Scientist: The site has an isoleucine sitting on a helix among charged residues. It belongs to the GATase cobBQ-type domain of cobyric acid synthase from Rhodobacter capsulatus, and the binder is a nanobody, numbered sequentially.

Target: GTVIACLTLSRIANFDDLDPLAAEPGVRMVMVQPGQPIPAEARLVILPGSKSTRGDLAFLREQGWDIDLAAHVRRGGHVLGICGGYQMLGRSVADPEGIEGPAGTTPGLGLLDVETVMTPDKRLTRVRVRATHAGSGLAVEGYEIHIGRTEGADRARPFAIVEGQNEGAMSADGRVIGSYLHGLFGADAF

Starting nanobody: QVQLQESGGGLVQPGGSLRLSCAASGFTLGKYSMRWYRQAPGEEREFVAFIDKKSPSTNYADSVKGRFTISRDNGKNTLYLQMNSLKPEDTAVYFCVAFRPGPGRSWGQGTQVTVSS

Folding the sequences together gives this model.
Amino acid sequence: GTVIACLTLSRIANFDDLDPLAAEPGVRMVMVQPGQPIPAEARLVILPGSKSTRGDLAFLREQGWDIDLAAHVRRGGHVLGICGGYQMLGRSVADPEGIEGPAGTTPGLGLLDVETVMTPDKRLTRVRVRATHAGSGLAVEGYEIHIGRTEGADRARPFAIVEGQNEGAMSADGRVIGSYLHGLFGADAF
Amino acid sequence: QVQLQESGGGLVQPGGSLRLSCAASGFTLGKYSMRWYRQAPGEEREFVAFIDKKSPSTNYADSVKGRFTISRDNGKNTLYLQMNSLKPEDTAVYFCVAFRPGPGRSWGQGTQVTVSS
Repeated sequence: GTVIACLTLSRIANFDDLDPLAAEPGVRMVMVQPGQPIPAEARLVILPGSKSTRGDLAFLREQGWDIDLAAHVRRGGHVLGICGGYQMLGRSVADPEGIEGPAGTTPGLGLLDVETVMTPDKRLTRVRVRATHAGSGLAVEGYEIHIGRTEGADRARPFAIVEGQNEGAMSADGRVIGSYLHGLFGADAF
Repeated sequence: QVQLQESGGGLVQPGGSLRLSCAASGFTLGKYSMRWYRQAPGEEREFVAFIDKKSPSTNYADSVKGRFTISRDNGKNTLYLQMNSLKPEDTAVYFCVAFRPGPGRSWGQGTQVTVSS
């Protein structure tokens, strides 16, 4: 079966988004614990949402997962970042108002050409989404939960279209994807 | 300023033992989790062993479990890898890494371990 690895971040948010994927036949979900490397056999690595993006970036680096992610991408593996995980994939995460901790800017993982600025507004809304990732244009229901704004060149390759606007980002080769959308795994299986 | 220097490699027969050292300068090694990695010719670096910053918690690649032991001496600011029951497939350049929270990693030259009859 297909191995999907998910990083067990110290401040994970919305962890239940992965439950439908873990139940999928032919999928073996591996929850990578602190101190463990990302399995070399993983086809997809998921960076879940986090209550402290910059804090969990530091935590991720303290586990050496930045090294493991780089190797995964070099082997042609796929990466999905959700919400805080999406923010971590970019070039930088700025929190000038200190919403999640001390104010400042932290370099991101650099896997997507985007930058994130934390904002105090939190969004929670149910949305109808047109998925663009497989070129299908399928309408899918999900919901948007996040703080922060993410902009950059890879937004020209969105994960989805929400109310006529680009949502998420993809790397040029399509292997690294980020999105603020939640709840989509119930409709899609990889 | 911040440096890790690997040493202790060499040529050894199958079944033999080596102890690798990784001396840290410019930072306190015991404040950070650390790993040993190895790289055989033409291959990517692979995980070998991990030691946690705050506890004796360790983790090993399946291929070396029971044969290799990671440890450190904070008084000497040095990380070790004790390698027993060496096999030809353990032949590689071995590197140590300290997991400081900042971005980017620098890899040193490593230390060569060659296991051959």

How do they meet?

Colleague: All the structures and outcomes here are computed from models of the interface, not measured. That isoleucine, the target's Ile67, touches the binder's Tyr37, Phe99, Arg105 and Trp107. Around it, the target's Glu62, Asp66, Asp68 and Arg74 form salt bridges with the binder's Lys53, Arg105, Arg35 and Glu44, respectively. Each variant is made from, and compared with, the best design so far.

Scientist: Is binding gained or reduced with K53R and R105E?

Colleague: Reduced, in the prediction, with no reliable placement of the binder. Lys53 in CDR2 pairs with the target's Glu62, and arginine keeps that charge. Glutamate at 105 in CDR3 reverses the charge facing the target's Asp66. Repulsion is plausible, though neither substitution is isolated.

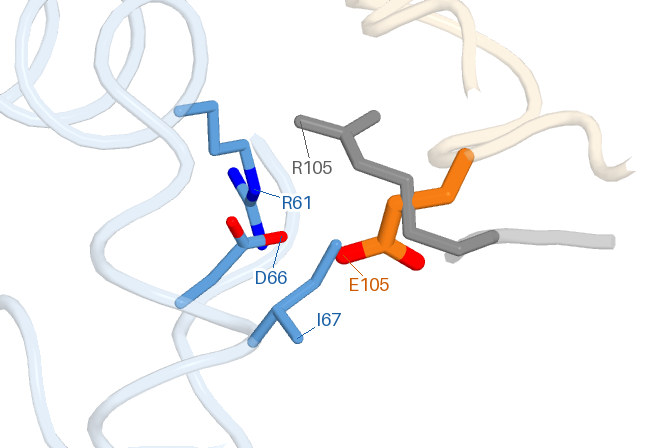
R105E beside the target's Arg61, Asp66 and Ile67, with the old side chain gray, the new one orange and target residues blue. The close-ups each come from a single predicted structure, whose polar contacts are dashed; only those that persist from model to model count as bonds in the text.

Scientist: Tell me whether R35K with F50H affects binding.

Colleague: It seems to: predicted binding weakens, and the pose becomes uncertain. Arg35 in CDR1 reaches both the target's Asp68 and its Gln63 backbone, while Phe50 in CDR2 lies against its Gly35. Lysine offers fewer hydrogen-bond donors and histidine is more polar, so either could contribute.

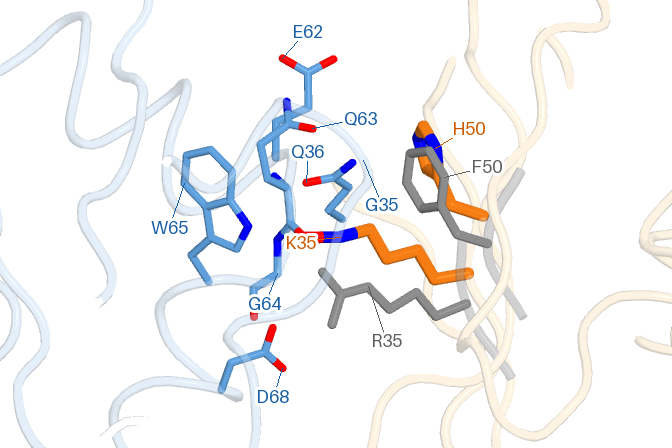
R35K and F50H near the target's Gly35, Gln63 and Asp68.

Scientist: Is V97Y a favourable change?

Colleague: No, it is predicted to be unfavourable. Val97 in CDR3 only grazes the target's Ile67, and the tyrosine variant finds no dependable pose. A large ring may crowd the binder residues already gathered there.

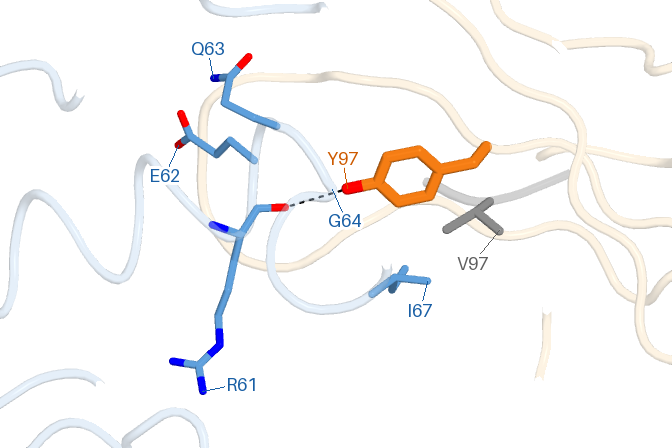
V97Y near the target's Gly64 and Ile67.

Scientist: Does S33N gain or lose binding?

Colleague: It gains in the model, becoming the best design so far. Ser33 in CDR1 hardly reaches the target's Glu62, whereas the longer asparagine hydrogen-bonds to that residue's backbone. This apparently outweighs the binder's Arg35 losing contact with the target's Pro37.

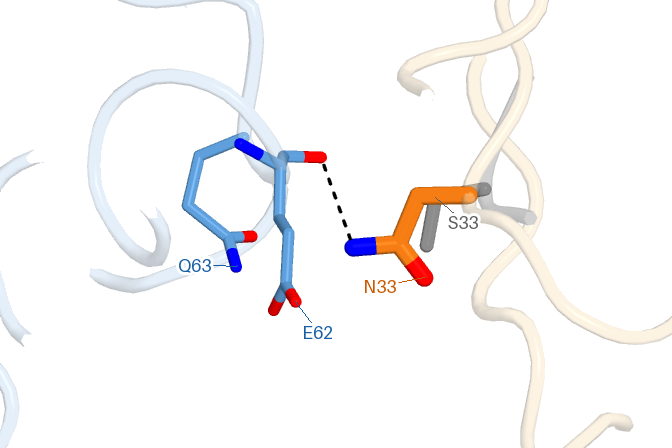
S33N beside the target's Glu62 and Gln63.

Scientist: Tell me whether R105W makes a difference.

Colleague: It appears to: predicted binding is far weaker, with no trustworthy pose. Arg105 hydrogen-bonds to the target's Arg61 backbone, pairs with Asp66 and leans on Ile67. Tryptophan's rigid double ring may be too bulky for that space.

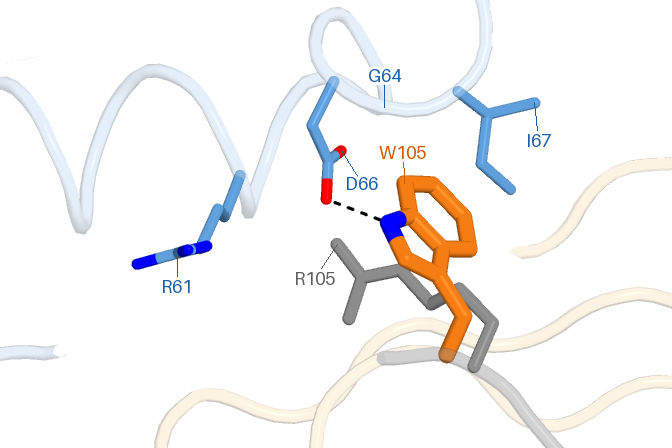
R105W among the target's Arg61, Asp66 and Ile67.

Scientist: Would F50L with G102I be favourable?

Colleague: No, unfavourable as modelled. Leu50 trades the target's Gly35 for Gln36 and Pro37, while Ile102 in CDR3, like glycine, only brushes its Arg61. The binder's Pro101 gains contact with the target's Ala58, but Phe99 loses the target's Gln63. A flat ring may suit Gly35 better, though the substitutions aren't separated.

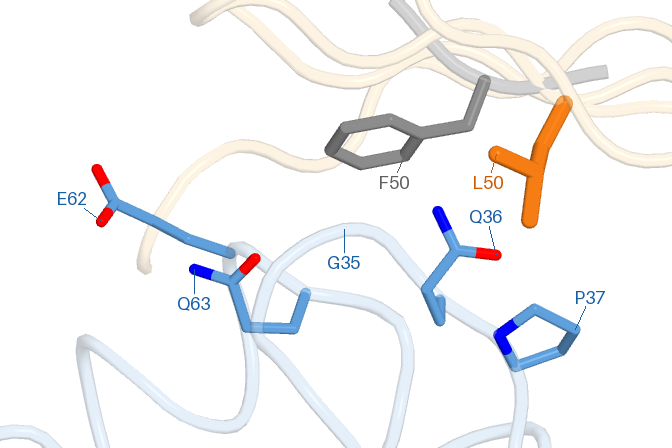
F50L near the target's Gly35, Gln36 and Pro37.

Scientist: Is binding gained or reduced with N33L?

Colleague: Greatly reduced, by prediction, and the pose is unresolved. Leucine is about asparagine's size, but its side chain cannot hydrogen-bond to the target's Glu62 backbone. The position seems to need polarity.

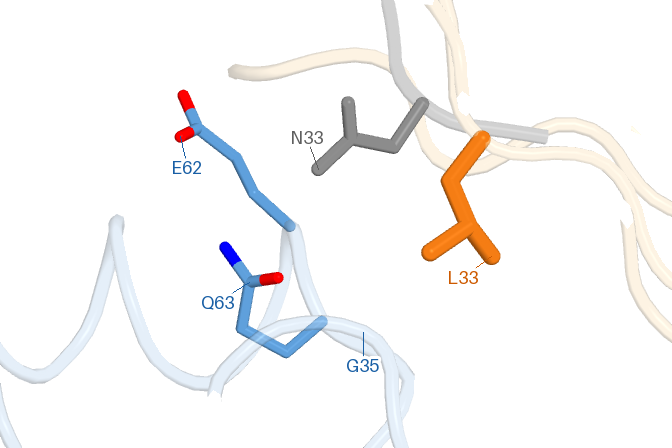
N33L near the target's Gly35, Glu62 and Gln63.

Scientist: Tell me whether G102T with P103A affects binding.

Colleague: It doesn't appear to in the model, so Gly102 and Pro103 stay. Thr102 gives up glycine's faint contact with the target's Arg61, and Ala103 meets the target's Pro107 just as proline does. This stretch of CDR3 looks tolerant.

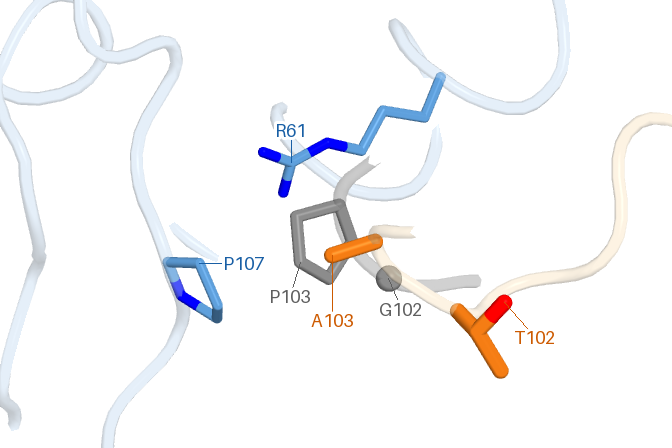
G102T and P103A with the target's Arg61 and Pro107.

Scientist: Is F99Y with G102N a favourable pair?

Colleague: No, the prediction is unfavourable, without a settled pose. Phe99 in CDR3 rests against the target's Glu62, Gln63, Gly64 and Ile67, and a tyrosine hydroxyl may not fit there. This variant alone cannot clear Asn102, however.

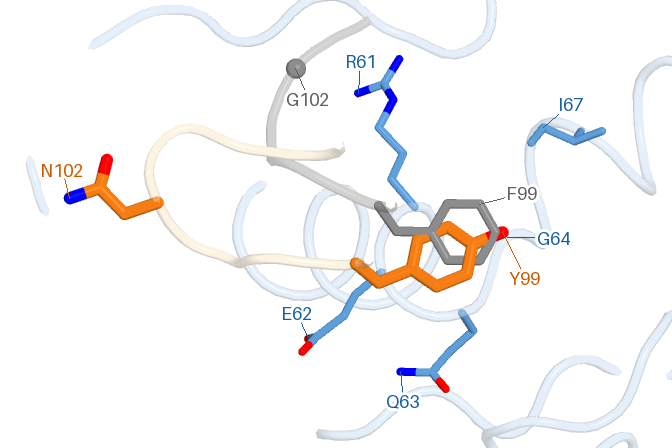
F99Y and G102N near the target's Arg61, Glu62, Gly64 and Ile67.

Scientist: Is binding gained or reduced with G102N alone?

Colleague: Neither; predicted binding is about the same, and glycine stays. Asn102 makes no lasting contact with the target, where glycine makes only a marginal one. That points to Tyr99 as the likely problem in the previous pair.

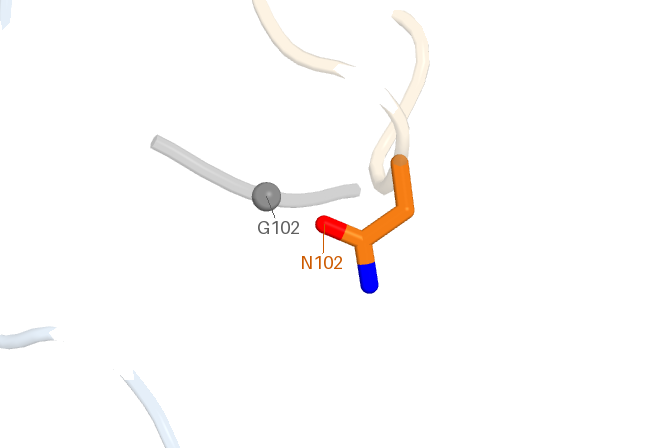
G102N, with no target residue close enough to be drawn.

Scientist: Tell me whether F99D affects binding.

Colleague: It seems to: modelled binding weakens sharply, and no convincing pose emerges. Aspartate removes the nonpolar surface covering the target's Gly64 and Ile67 and puts a negative charge near its Glu62. Both are probably costly.

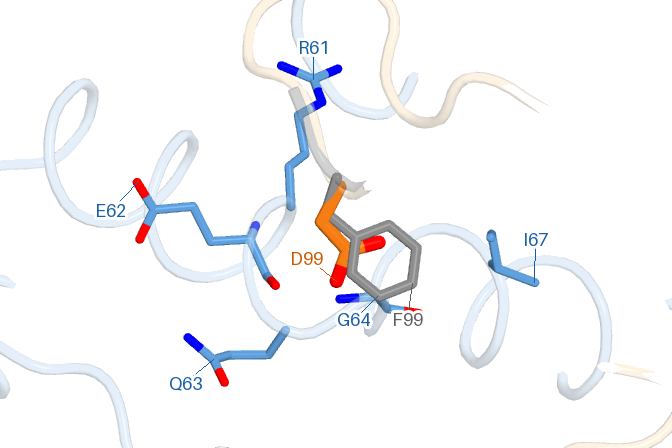
F99D laid onto the earlier design's pose, near the target's Glu62, Gly64 and Ile67.

Scientist: Is R105H favourable?

Colleague: Yes, strongly favourable in the prediction, and it becomes the best design so far. Arginine's salt bridge and backbone hydrogen bond go, but histidine nestles against the target's Arg61, Asp66 and Ile67 and hydrogen-bonds to Asp66. Elsewhere, the binder's Asn59 gains the target's Gln36, while Pro103 leaves the target's Pro107. A compact polar ring seems to fit better than arginine's long chain or tryptophan's bulk.

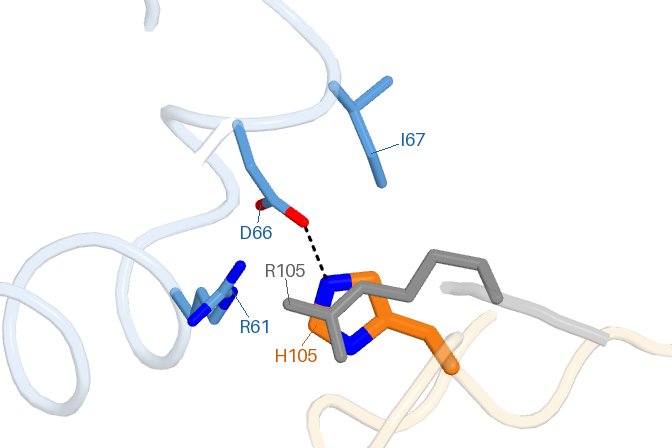
R105H among the target's Arg61, Asp66 and Ile67.

Scientist: Does F99I gain or lose binding?

Colleague: It loses, as computed. Ile99 keeps the target's Glu62 and Gly64 but not Gln63 or Ile67. New contacts elsewhere, including a hydrogen bond from the binder's Tyr37 to the target's Asp68, don't compensate. Branching close to the backbone may be awkward here.

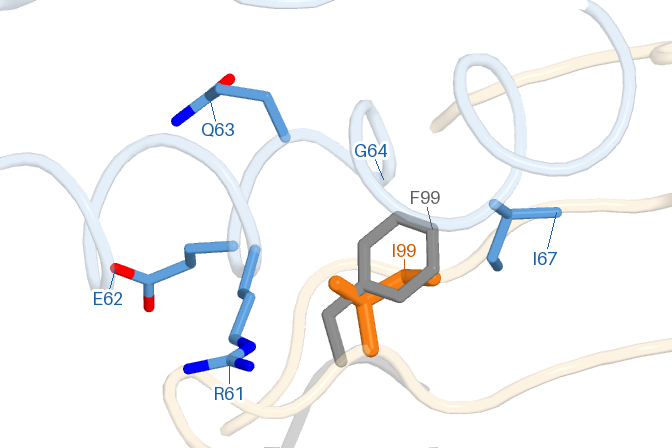
F99I near the target's Glu62, Gln63, Gly64 and Ile67.

Scientist: Tell me whether N33L affects binding now that His105 is present.

Colleague: It seems to: predicted binding is again far weaker. This time there is a pose, with Leu33 against the target's Gly35 and no hydrogen bond to Glu62. The binder's Arg35 regains the target's Pro37, but Asn59 loses the target's Gln36. Nonpolar contact looks a poor exchange here.

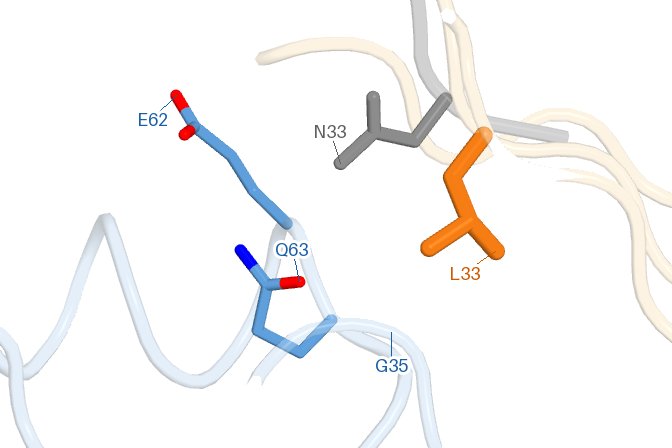
N33L with the target's Gly35, Glu62 and Gln63.

Scientist: Is F99L with P101A favourable?

Colleague: Yes, favourable in the model, making it the best design so far. Leu99 keeps only the target's Glu62 and Gly64. Pro101 has no stable contact by this stage, whereas Ala101 settles against the target's Ala58 and Glu62, and the binder's Pro103 returns to the target's Pro107. Leucine touches the same residues as isoleucine, so its contacts don't explain the gain. Alanine may let CDR3 sit closer, but neither substitution can take sole credit.

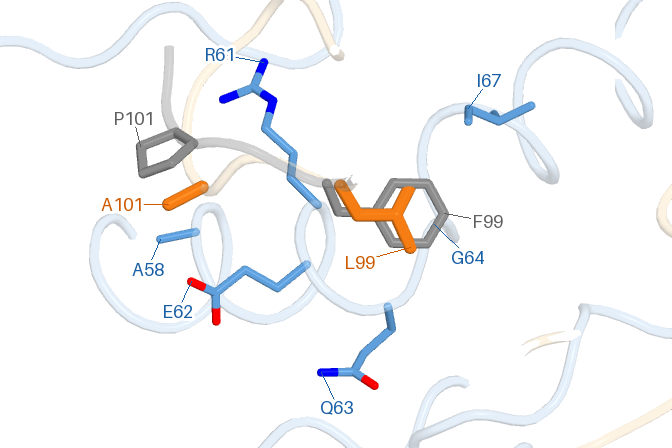
F99L and P101A near the target's Ala58, Glu62 and Gly64.

Scientist: Is binding gained or reduced with N33T?

Colleague: Reduced, the model suggests. Threonine is polar but probably too short, scarcely reaching the target's Glu62 and losing the backbone hydrogen bond. The binder's Tyr37 and Leu99 gain contacts with the target's Asp68 and Gln63, respectively, without making up for it.

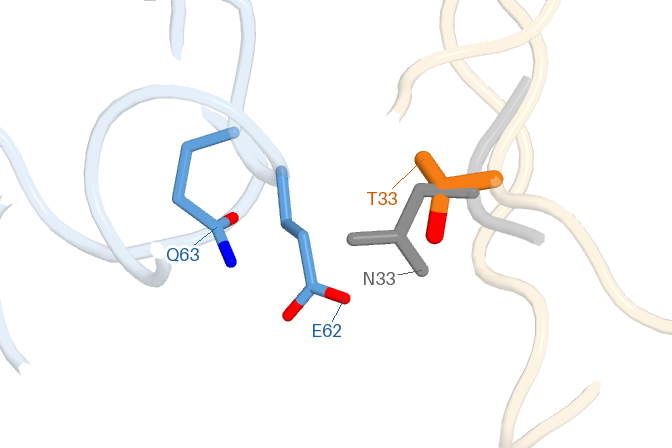
N33T beside the target's Glu62 and Gln63.

Scientist: Tell me whether R35K with R100P affects binding.

Colleague: It seems to: computed binding weakens. Lys35 keeps the hydrogen bond to the target's Gln63 backbone but loses Gly64 and the Asp68 salt bridge, although the binder's Tyr37 picks up Asp68. Pro100 in CDR3, like arginine, only skims the target's Arg61 and Glu62. That suggests lysine is responsible, but proline could also strain the loop.

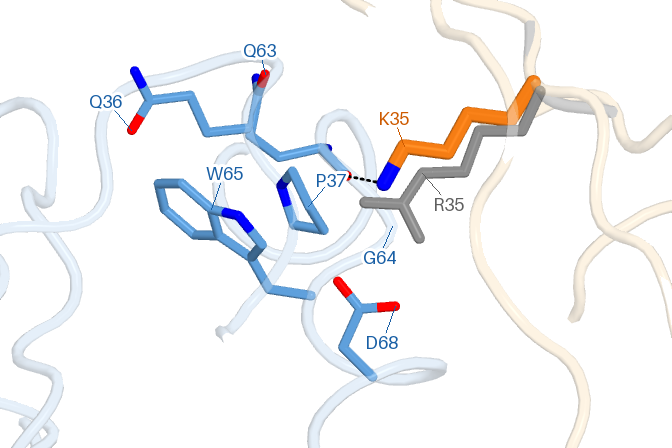
R35K near the target's Gln63, Gly64 and Asp68.

Scientist: Is N33H a favourable change?

Colleague: It is predicted to be neutral, so Asn33 stays. Histidine replaces the backbone hydrogen bond with close contact against the target's Glu62, and the binder's Leu99 gains the target's Gln63. A polar side chain with enough reach can apparently do without that bond.

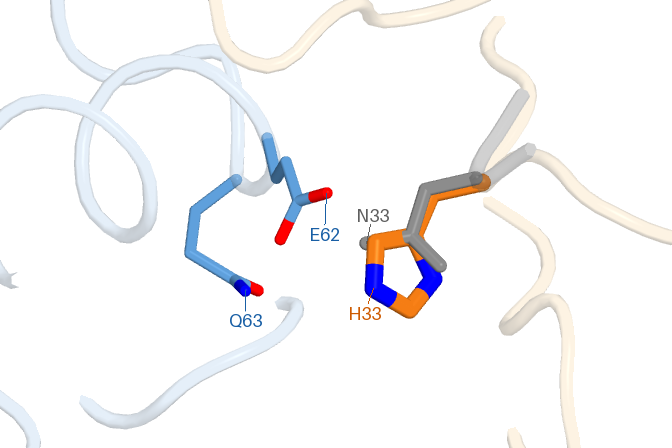
N33H beside the target's Glu62 and Gln63.

Scientist: Which design is best overall?

Colleague: The one carrying S33N, F99L, P101A and R105H. Its interface is modelled with confidence, and it is predicted to bind far better than the starting nanobody.

Final nanobody: QVQLQESGGGLVQPGGSLRLSCAASGFTLGKYNMRWYRQAPGEEREFVAFIDKKSPSTNYADSVKGRFTISRDNGKNTLYLQMNSLKPEDTAVYFCVALRAGPGHSWGQGTQVTVSS

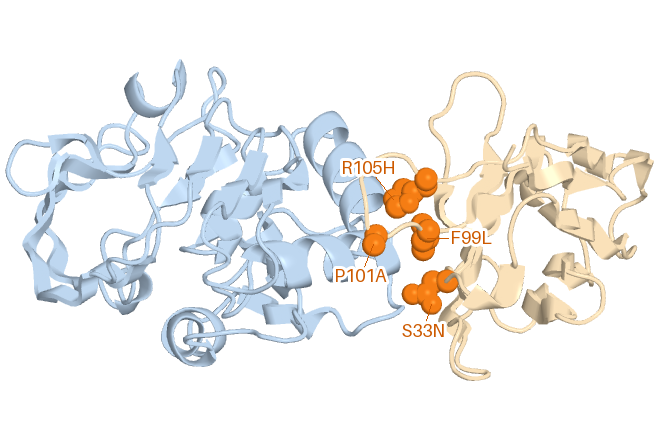
The final complex, with the target pale blue, the binder pale orange and side chains that differ from the start as orange spheres.

Scientist: What does this target want from a binder?

Colleague: The predictions favor a close fit along the target's helical stretch from Ala58 to Asp68. On the binder, that means a compact polar ring, His105, against the target's Asp66 and Ile67, and a polar residue long enough to reach its Glu62, Asn33 or His33. Arg35 is worth keeping for the target's Asp68 and nearby backbone. Position 99 favors a nonpolar side chain over the target's Gly64, either phenylalanine or, best of those tried, leucine together with Ala101.

Around that core, the binder's Tyr37 and Trp107 cover the target's Ile67, Phe47 and Phe50 meet its Pro37 and Gly35, and Glu44 and Lys53 pair with its Arg74 and Glu62, though none is tested alone. Binder positions 102 and 103 look tolerant. The predictions argue against leucine or threonine at 33, bulk at 97, tryptophan at 105, and aspartate or isoleucine at 99. Tyrosine at 99, lysine at 35 and glutamate at 105 also look best avoided, although each appears only alongside another substitution.